# Designing a minibinder for a CobW C-terminal domain

The target, a CobW C-terminal domain-containing protein from Deinococcus: MISVSRTSALSTPNRRKSFTLEADQCLSLWGWQALTERIVTRPGHVLRVKGHLSLDAHPERLLVQAVRDVMTIEPTGQPRDNTCQLVVIGRDLNPSEEREFFARALTFQPSNPLARTGVAAER

The starting binder, 86 residues long: MLNFEEILERLGLDVQELYNFLQDEDVSPEEFREALKEFKADHKEMEKGLDGEKRRLVRRQIRNMMALIMVFFEHKFGREEEEEGQ

This is the structural model for those sequences.
């Protein structure tokens, strides 16, 4: 057993991890709802979010920031570019699971709110 | 009484209804603010049946969705700095 410092960094309890959620498309209002619900229902896991979104409901590129319990979303004054990129910093998060969730959120439909219940199933 | 999951589902539907109301060409800022007051009052009443932890989570989600709704509102009606937050 030689140094596994990379593994130790990944396995360090209560340490921050950073990863990015990306999409080459707009997020719907329901997708935003699902994403924020996921963040809210796992308190203490997501510590910060910073990035940009394009929403199909709004013509401007939006700046998103979150610090613990405070989330802001503001228009940038620039036209949306139909992309999303959010850097997430948190604890006890699996980036692959979060990216899979984000991919599903991009497809969410209004008539199926329980289909986004990856949040409920995880509880 | 609605449980936590039902309240979150209702929140999503109510936010969609607020967004749809905001898209109405005849809606005034004052009418929309009244709809917001009713929305907040309804959800404050719904959350009384939740324990403190779940109530806090619902309040946080409402805040997140209202932040976005206000972006839409200001896009349609402009910022209201001169009215001192009426």
């Amino acid at each position: 057993m030689i140094s596994v410092s990379r593994t130790s960094a990944l396995s360090t309890p209560n340490r921050r991890k950073s990863f990015t959620l990306e999409a080459d498309q707009c997020l719907s209002l329901w997708g935003w709802q699902a994403l924020t619900e996921r963040i809210v229902t796992r308190p203490g896991h997501v510590l910060r979010v910073k990035g940009h979104l394009s929403l199909d409901a709004h013509p401007e590129r939006l700046l998103v920031q979150a610090v613990r319990d405070v989330m802001t979303i503001e228009p940038t004054g620039q036209p949306r570019d139909n992309t999303c990129q959010l850097v997430v910093i948190g604890r006890d998060l699996n980036p692959s699971e979060e990216r899979e969730f984000f991919a599903r959120a991009l497809t969410f439909q209004p008539s199926n709110p329980l289909a986004r219940t990856g949040v409920a199933a995880e509880r | 009484m609605l449980n936590f999951e039902e309240i979150l589902e209702r929140l999503g539907l109510d936010v969609q209804e607020l967004y749809n109301f905001l898209q109405d060409e005849d809606v005034s800022p004052e009418e929309f603010r009244e709809a917001l007051k009713e929305f907040k009052a309804d959800h404050k009443e719904m959350e009384k049946g939740l324990d403190g932890e779940k109530r806090r989570l619902v309040r946080r989600q409402i805040r997140n969705m209202m932040a976005l709704i206000m972006v839409f509102f200001e896009h349609k009606f402009g910022r209201e700095e001169e009215e001192e937050g009426q």

The site combines a helical stretch of the target (Leu29 to Thr41), strand residues such as Met71 and Ile73, and loop residues including Ala57, His58 and Asp69. The binder meets it with helices 1 and 3. Every structure and binding outcome here is computed; nothing is measured. Each step mutates the best design so far, the incumbent, and is compared with it.

## Leu8Met + Lys54Ile

The binder's Leu8, in helix 1, rests against target Glu37; Lys54, in helix 3, has no lasting contact. Predicted binding after both mutations: up, down or flat?

Flat. Met8 keeps Glu37 and adds a backbone hydrogen bond with target Gln33, while Ile54 stays unengaged. Methionine seems simply to do leucine's job, and the starting design remains the incumbent.

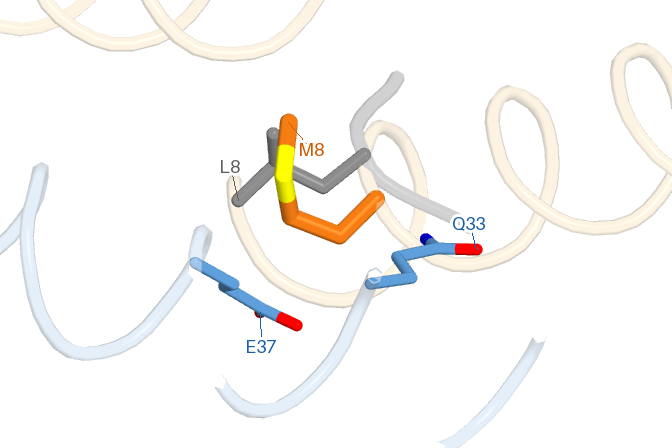
Leu8Met beside target Gln33 and Glu37, with the old side chain gray, the new one orange and target residues blue. Throughout, dashed lines are the polar contacts of just the one model drawn; the description keeps to bonds found in a majority of the models.

## Arg63Pro + Asn64Leu

In helix 3, Arg63 has no stable partner and Asn64 touches target Met71. Which way, if any, would these mutations move modelled binding?

Downward. Leu64 touches target Thr36 and Met71, but binder Arg60 loses its hydrogen bond to the target's Asp69 backbone. Proline may strain the helix, though either mutation could be responsible.

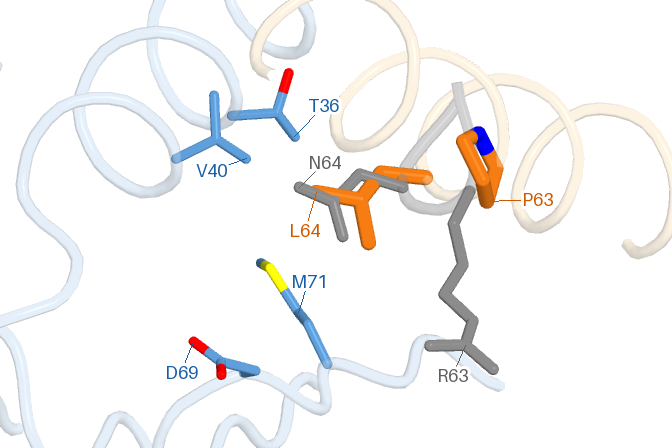
Arg63Pro + Asn64Leu near target Thr36, Val40, Asp69 and Met71.

## Leu13Tyr + Glu17Asp

Neither Leu13 nor Glu17, both in helix 1, holds a steady contact. Can this pair be expected to benefit engagement?

Yes, and it becomes the incumbent. Tyr13 lies against target Trp30 and Pro110, while Asp17 remains free. Binder Tyr19 gains a hydrogen bond to the target backbone at Ala57, and Asn64 at Asp69 and Met71. Ring-on-ring packing plausibly helps, but the two mutations are not separated.

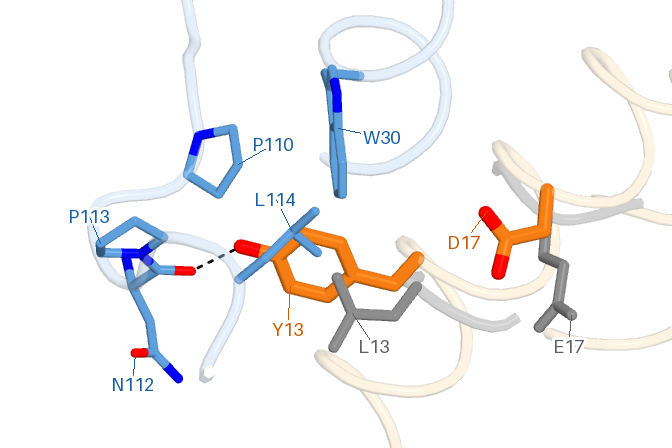
Leu13Tyr + Glu17Asp with target Trp30, Pro110 and Asn112.

## Arg60Tyr + Val71Tyr

In helix 3, Arg60 forms a salt bridge with target Asp69 and touches Val40 and Val70. Binder Val71 sits against target His58, Ile73 and Pro75. What should two tyrosines do to predicted engagement?

Probably weaken it greatly. Tyr71 hydrogen-bonds to target His58 and Glu60 and reaches Leu62, but leaves Ile73. Tyr60 still touches Asp69 without a charge to pair with it. The lost salt bridge and extra bulk may both matter.

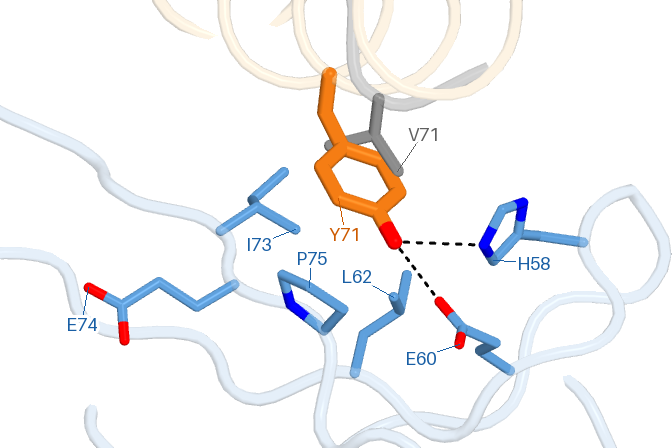
Val71Tyr among target His58, Glu60, Leu62, Ile73 and Pro75.

## Gln16Asn

Gln16, in helix 1, leans on target Leu29 and Trp30. With a shorter amide, is computed binding up, down or flat?

Flat. Asn16 gives up Leu29 but hydrogen-bonds to Trp30, apparently an even trade. The incumbent stays.

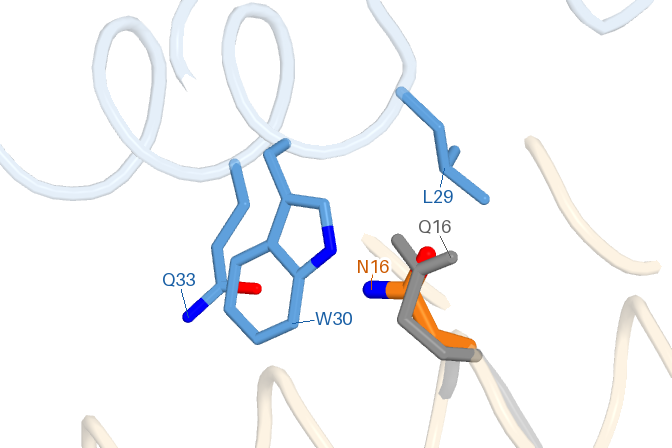
Gln16Asn near target Leu29, Trp30 and Gln33.

## Phe4Ile

Phe4, early in helix 1, touches target Thr41. In what direction would isoleucine move predicted binding?

Neither way. Ile4 has no lasting target contact, which suggests that the ring contributes little.

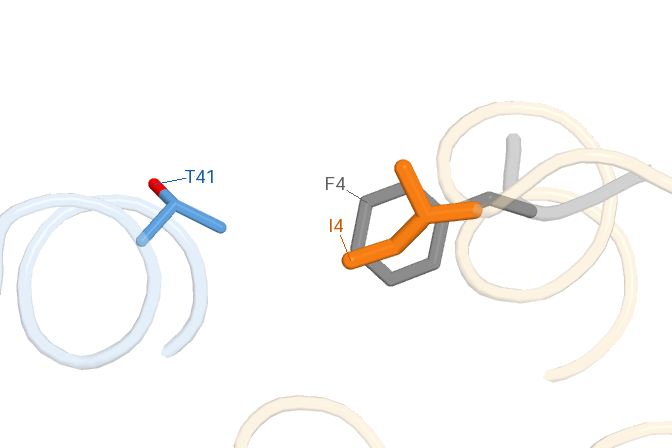
Phe4Ile beside target Thr41.

## Leu8Phe + Glu9Gln

Leu8 contacts target Glu37, while its neighbor Glu9 has no regular partner. Do these mutations benefit modelled engagement?

No, they are inconsequential. Phe8 keeps Glu37 and extends to target Thr41, and Gln9 stays free. Position 8 seems tolerant of different hydrophobic shapes.

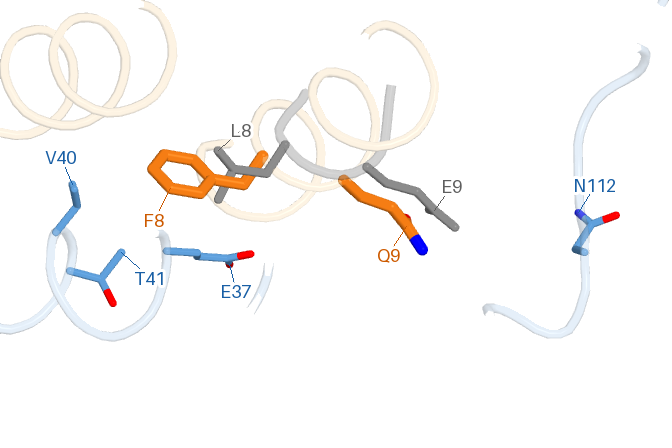
Leu8Phe + Glu9Gln near target Glu37, Val40, Thr41 and Asn112.

## Val15Glu

Val15, in helix 1, only grazes target Leu29. What consequence would you predict for glutamate here?

Probably much weaker engagement. Glu15 hydrogen-bonds to target Trp30, but the binder shifts: Phe4, Leu8 and Tyr13 lose their respective contacts with target Thr41, Glu37 and Trp30. A charge replacing a small hydrophobic group may unseat helix 1.

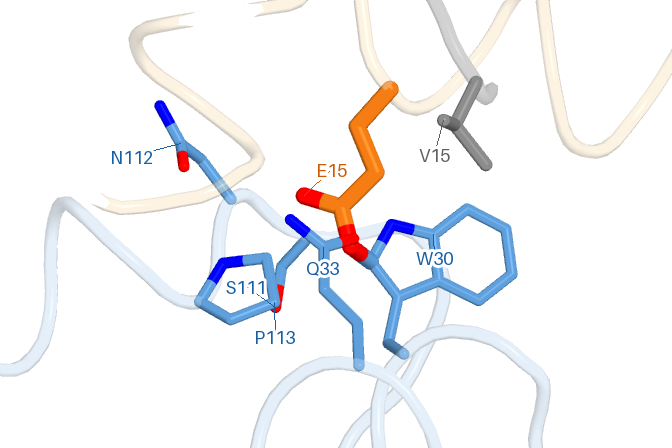
Val15Glu near target Trp30, Gln33 and Asn112, with the old binder laid onto the new pose.

## Arg60Asn

Binder Arg60 pairs with target Asp69 and lies along Val40 and Val70. With asparagine, does predicted binding rise, fall or hold?

It falls. Asn60 hydrogen-bonds to Asp69 but loses the salt bridge and both valine contacts. Together with the tyrosine result, this suggests that arginine's charge and reach matter.

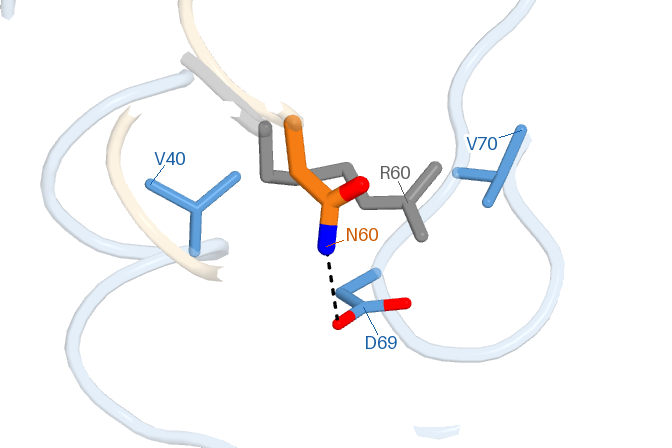
Arg60Asn with target Val40, Asp69 and Val70.

## Tyr19Trp

Tyr19, in helix 1, covers target Leu29 and Ala57 and hydrogen-bonds to the latter's backbone. Where would tryptophan move computed binding?

Downward. Trp19 touches both residues but lacks the hydrogen bond, and binder Phe72 trades target Leu29 for Leu55. The larger ring may fit this corner less well.

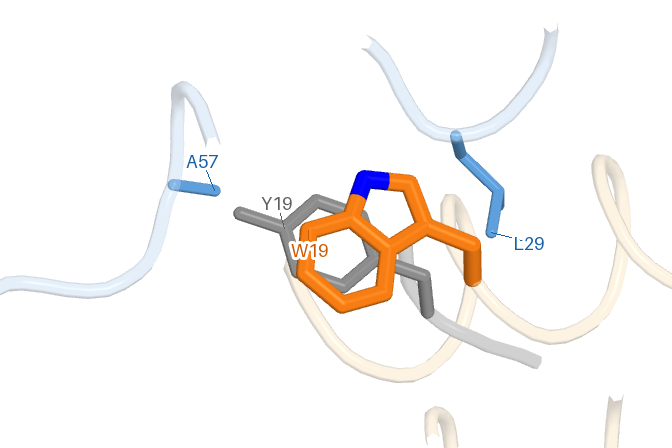
Tyr19Trp against target Leu29 and Ala57.

## Asn64Asp + Phe72Asn

In helix 3, Asn64 hydrogen-bonds to the target backbone at Asp69 and Met71, and Phe72 nestles against target Leu29, Ala57 and His58. Is this pair expected to be beneficial?

No, it is strongly detrimental. Asp64 loses both bonds, though it gains a backbone hydrogen bond with target Trp32. Asn72 makes only a hydrogen bond to His58. Aspartate's charged side chain cannot donate to backbone carbonyls, and asparagine buries less than phenylalanine, so either could be costly.

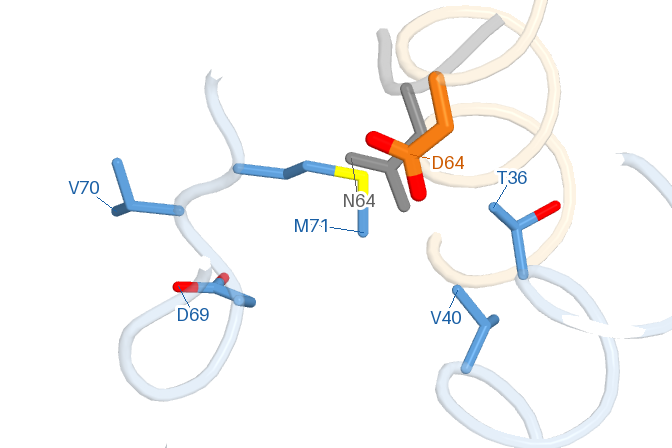
Asn64Asp near target Thr36, Asp69 and Met71.

## Tyr13Met + Tyr19Lys

Tyr13 touches target Trp30 and Pro110; Tyr19 holds target Leu29 and Ala57. What is the predicted consequence of replacing both rings?

Probably weaker engagement. Met13 retains only Trp30, and Lys19 only Leu29. Reduced packing is a likely cause, though it cannot be assigned to one position.

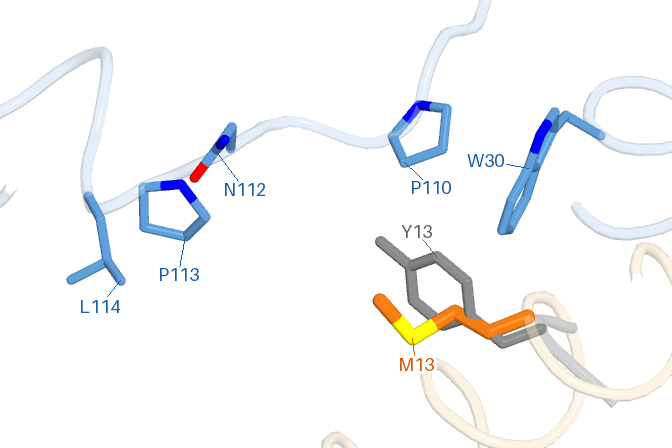
Tyr13Met near target Trp30, Pro110 and Asn112.

## Glu9Leu + Tyr19Gln

Glu9 has no steady contact, while Tyr19 engages target Leu29 and Ala57. Modelled binding after these mutations: up, down or flat?

Flat, so the incumbent stays. Leu9 reaches target Trp30, Gln19 keeps only Leu29, and binder Asn64 loses its bonds to the target's Asp69 and Met71 backbone. The new leucine contact may offset these losses. Evidently neither Tyr19 nor those bonds is indispensable in every setting.

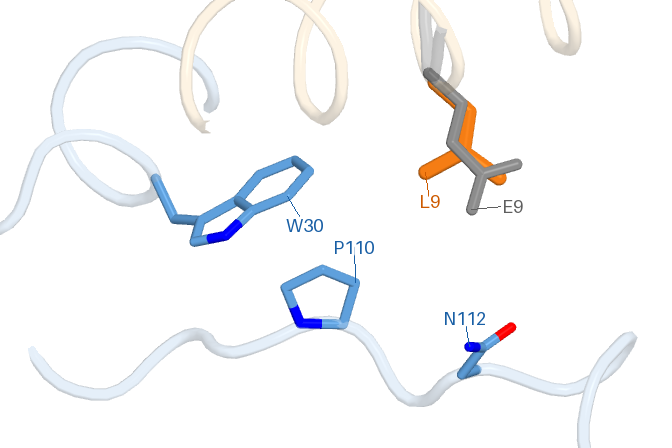
Glu9Leu near target Trp30, Pro110 and Asn112.

## Ala67His

Ala67, in helix 3, just brushes target Met71 and Ile73. Which way would histidine move predicted binding?

It stays put. His67 settles against Ile73, so there appears to be room for a ring but little reward.

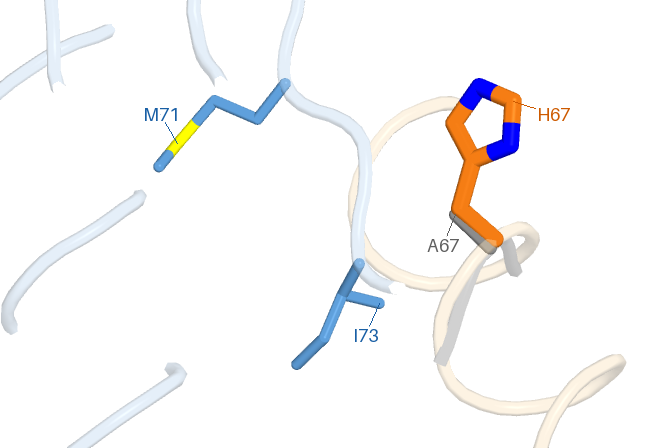
Ala67His beside target Met71 and Ile73.

## Leu57Met

In the incumbent, Leu57 of helix 3 touches target Val40. Can methionine be expected to benefit engagement?

Yes, and this design becomes the incumbent. Met57 exchanges Val40 for target Thr41 and Pro43. Its longer, flexible side chain probably fits better where the target's helix gives way to a loop.

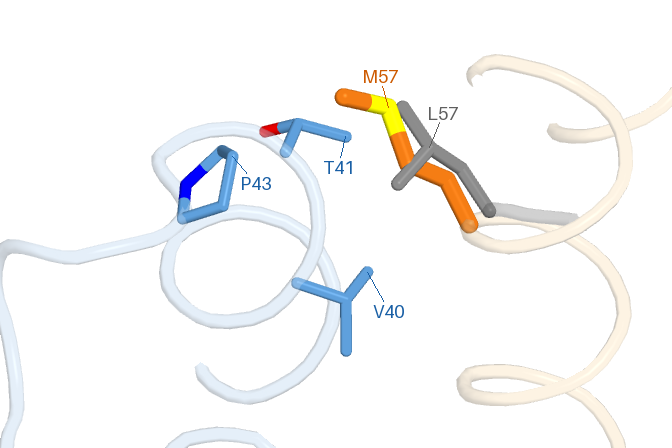
Leu57Met with target Val40, Thr41 and Pro43.

## Asp24Arg + Lys37Arg

Binder Asp24, in a loop, and Lys37, in helix 2, have no lasting target contacts. What would you predict for two arginines?

Probably no change in engagement. Neither finds a target partner, so the added positive charge seems to go unused, and the incumbent stays.

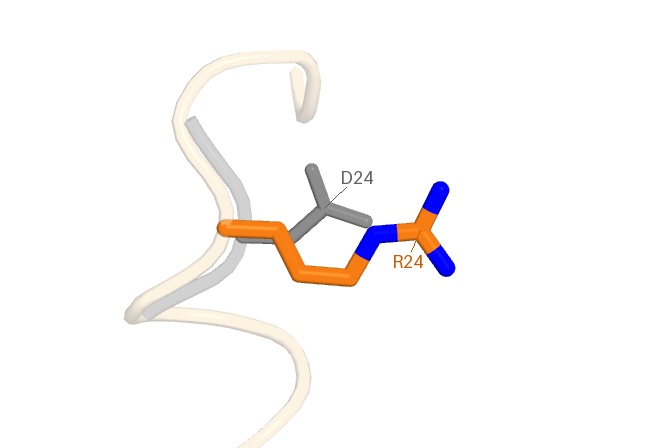
Asp24Arg, with no target residue close enough to be drawn.

## What the target wants from a binder

The best design carries Leu13Tyr + Glu17Asp + Leu57Met and is predicted to bind better than the start, with a confidently modelled interface.

Its sequence: MLNFEEILERLGYDVQDLYNFLQDEDVSPEEFREALKEFKADHKEMEKGLDGEKRRMVRRQIRNMMALIMVFFEHKFGREEEEEGQ

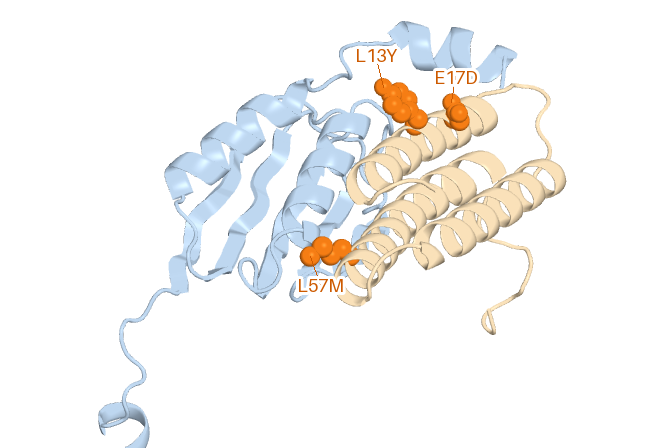
The final complex, with the target pale blue, the binder pale orange and side chains that differ from the start as orange spheres.

On helix 3, the predictions favor methionine at 57 against target Thr41 and Pro43, arginine at 60 for target Asp69, and probably a neutral amide at 64 for the nearby target backbone. Binder Met65, Leu68, Val71 and Phe72 provide hydrophobic cover across target Trp32, Leu55, Ile73 and Leu29, while Gln61 and His75 hydrogen-bond to target Thr36 and Glu60 respectively. None of these six is tested alone.

On helix 1, they favor tyrosine at 13 against target Trp30 and Pro110, valine over glutamate at 15, and tyrosine over tryptophan at 19. Binder positions 4, 8 and 16 appear forgiving, as does 67 on helix 3.

The predictions argue against putting glutamate at 15 or giving up the Arg60 salt bridge and, less certainly, against proline within helix 3 or small polar replacements for Phe72. An added contact is no guarantee of stronger predicted binding when it displaces the ones already there.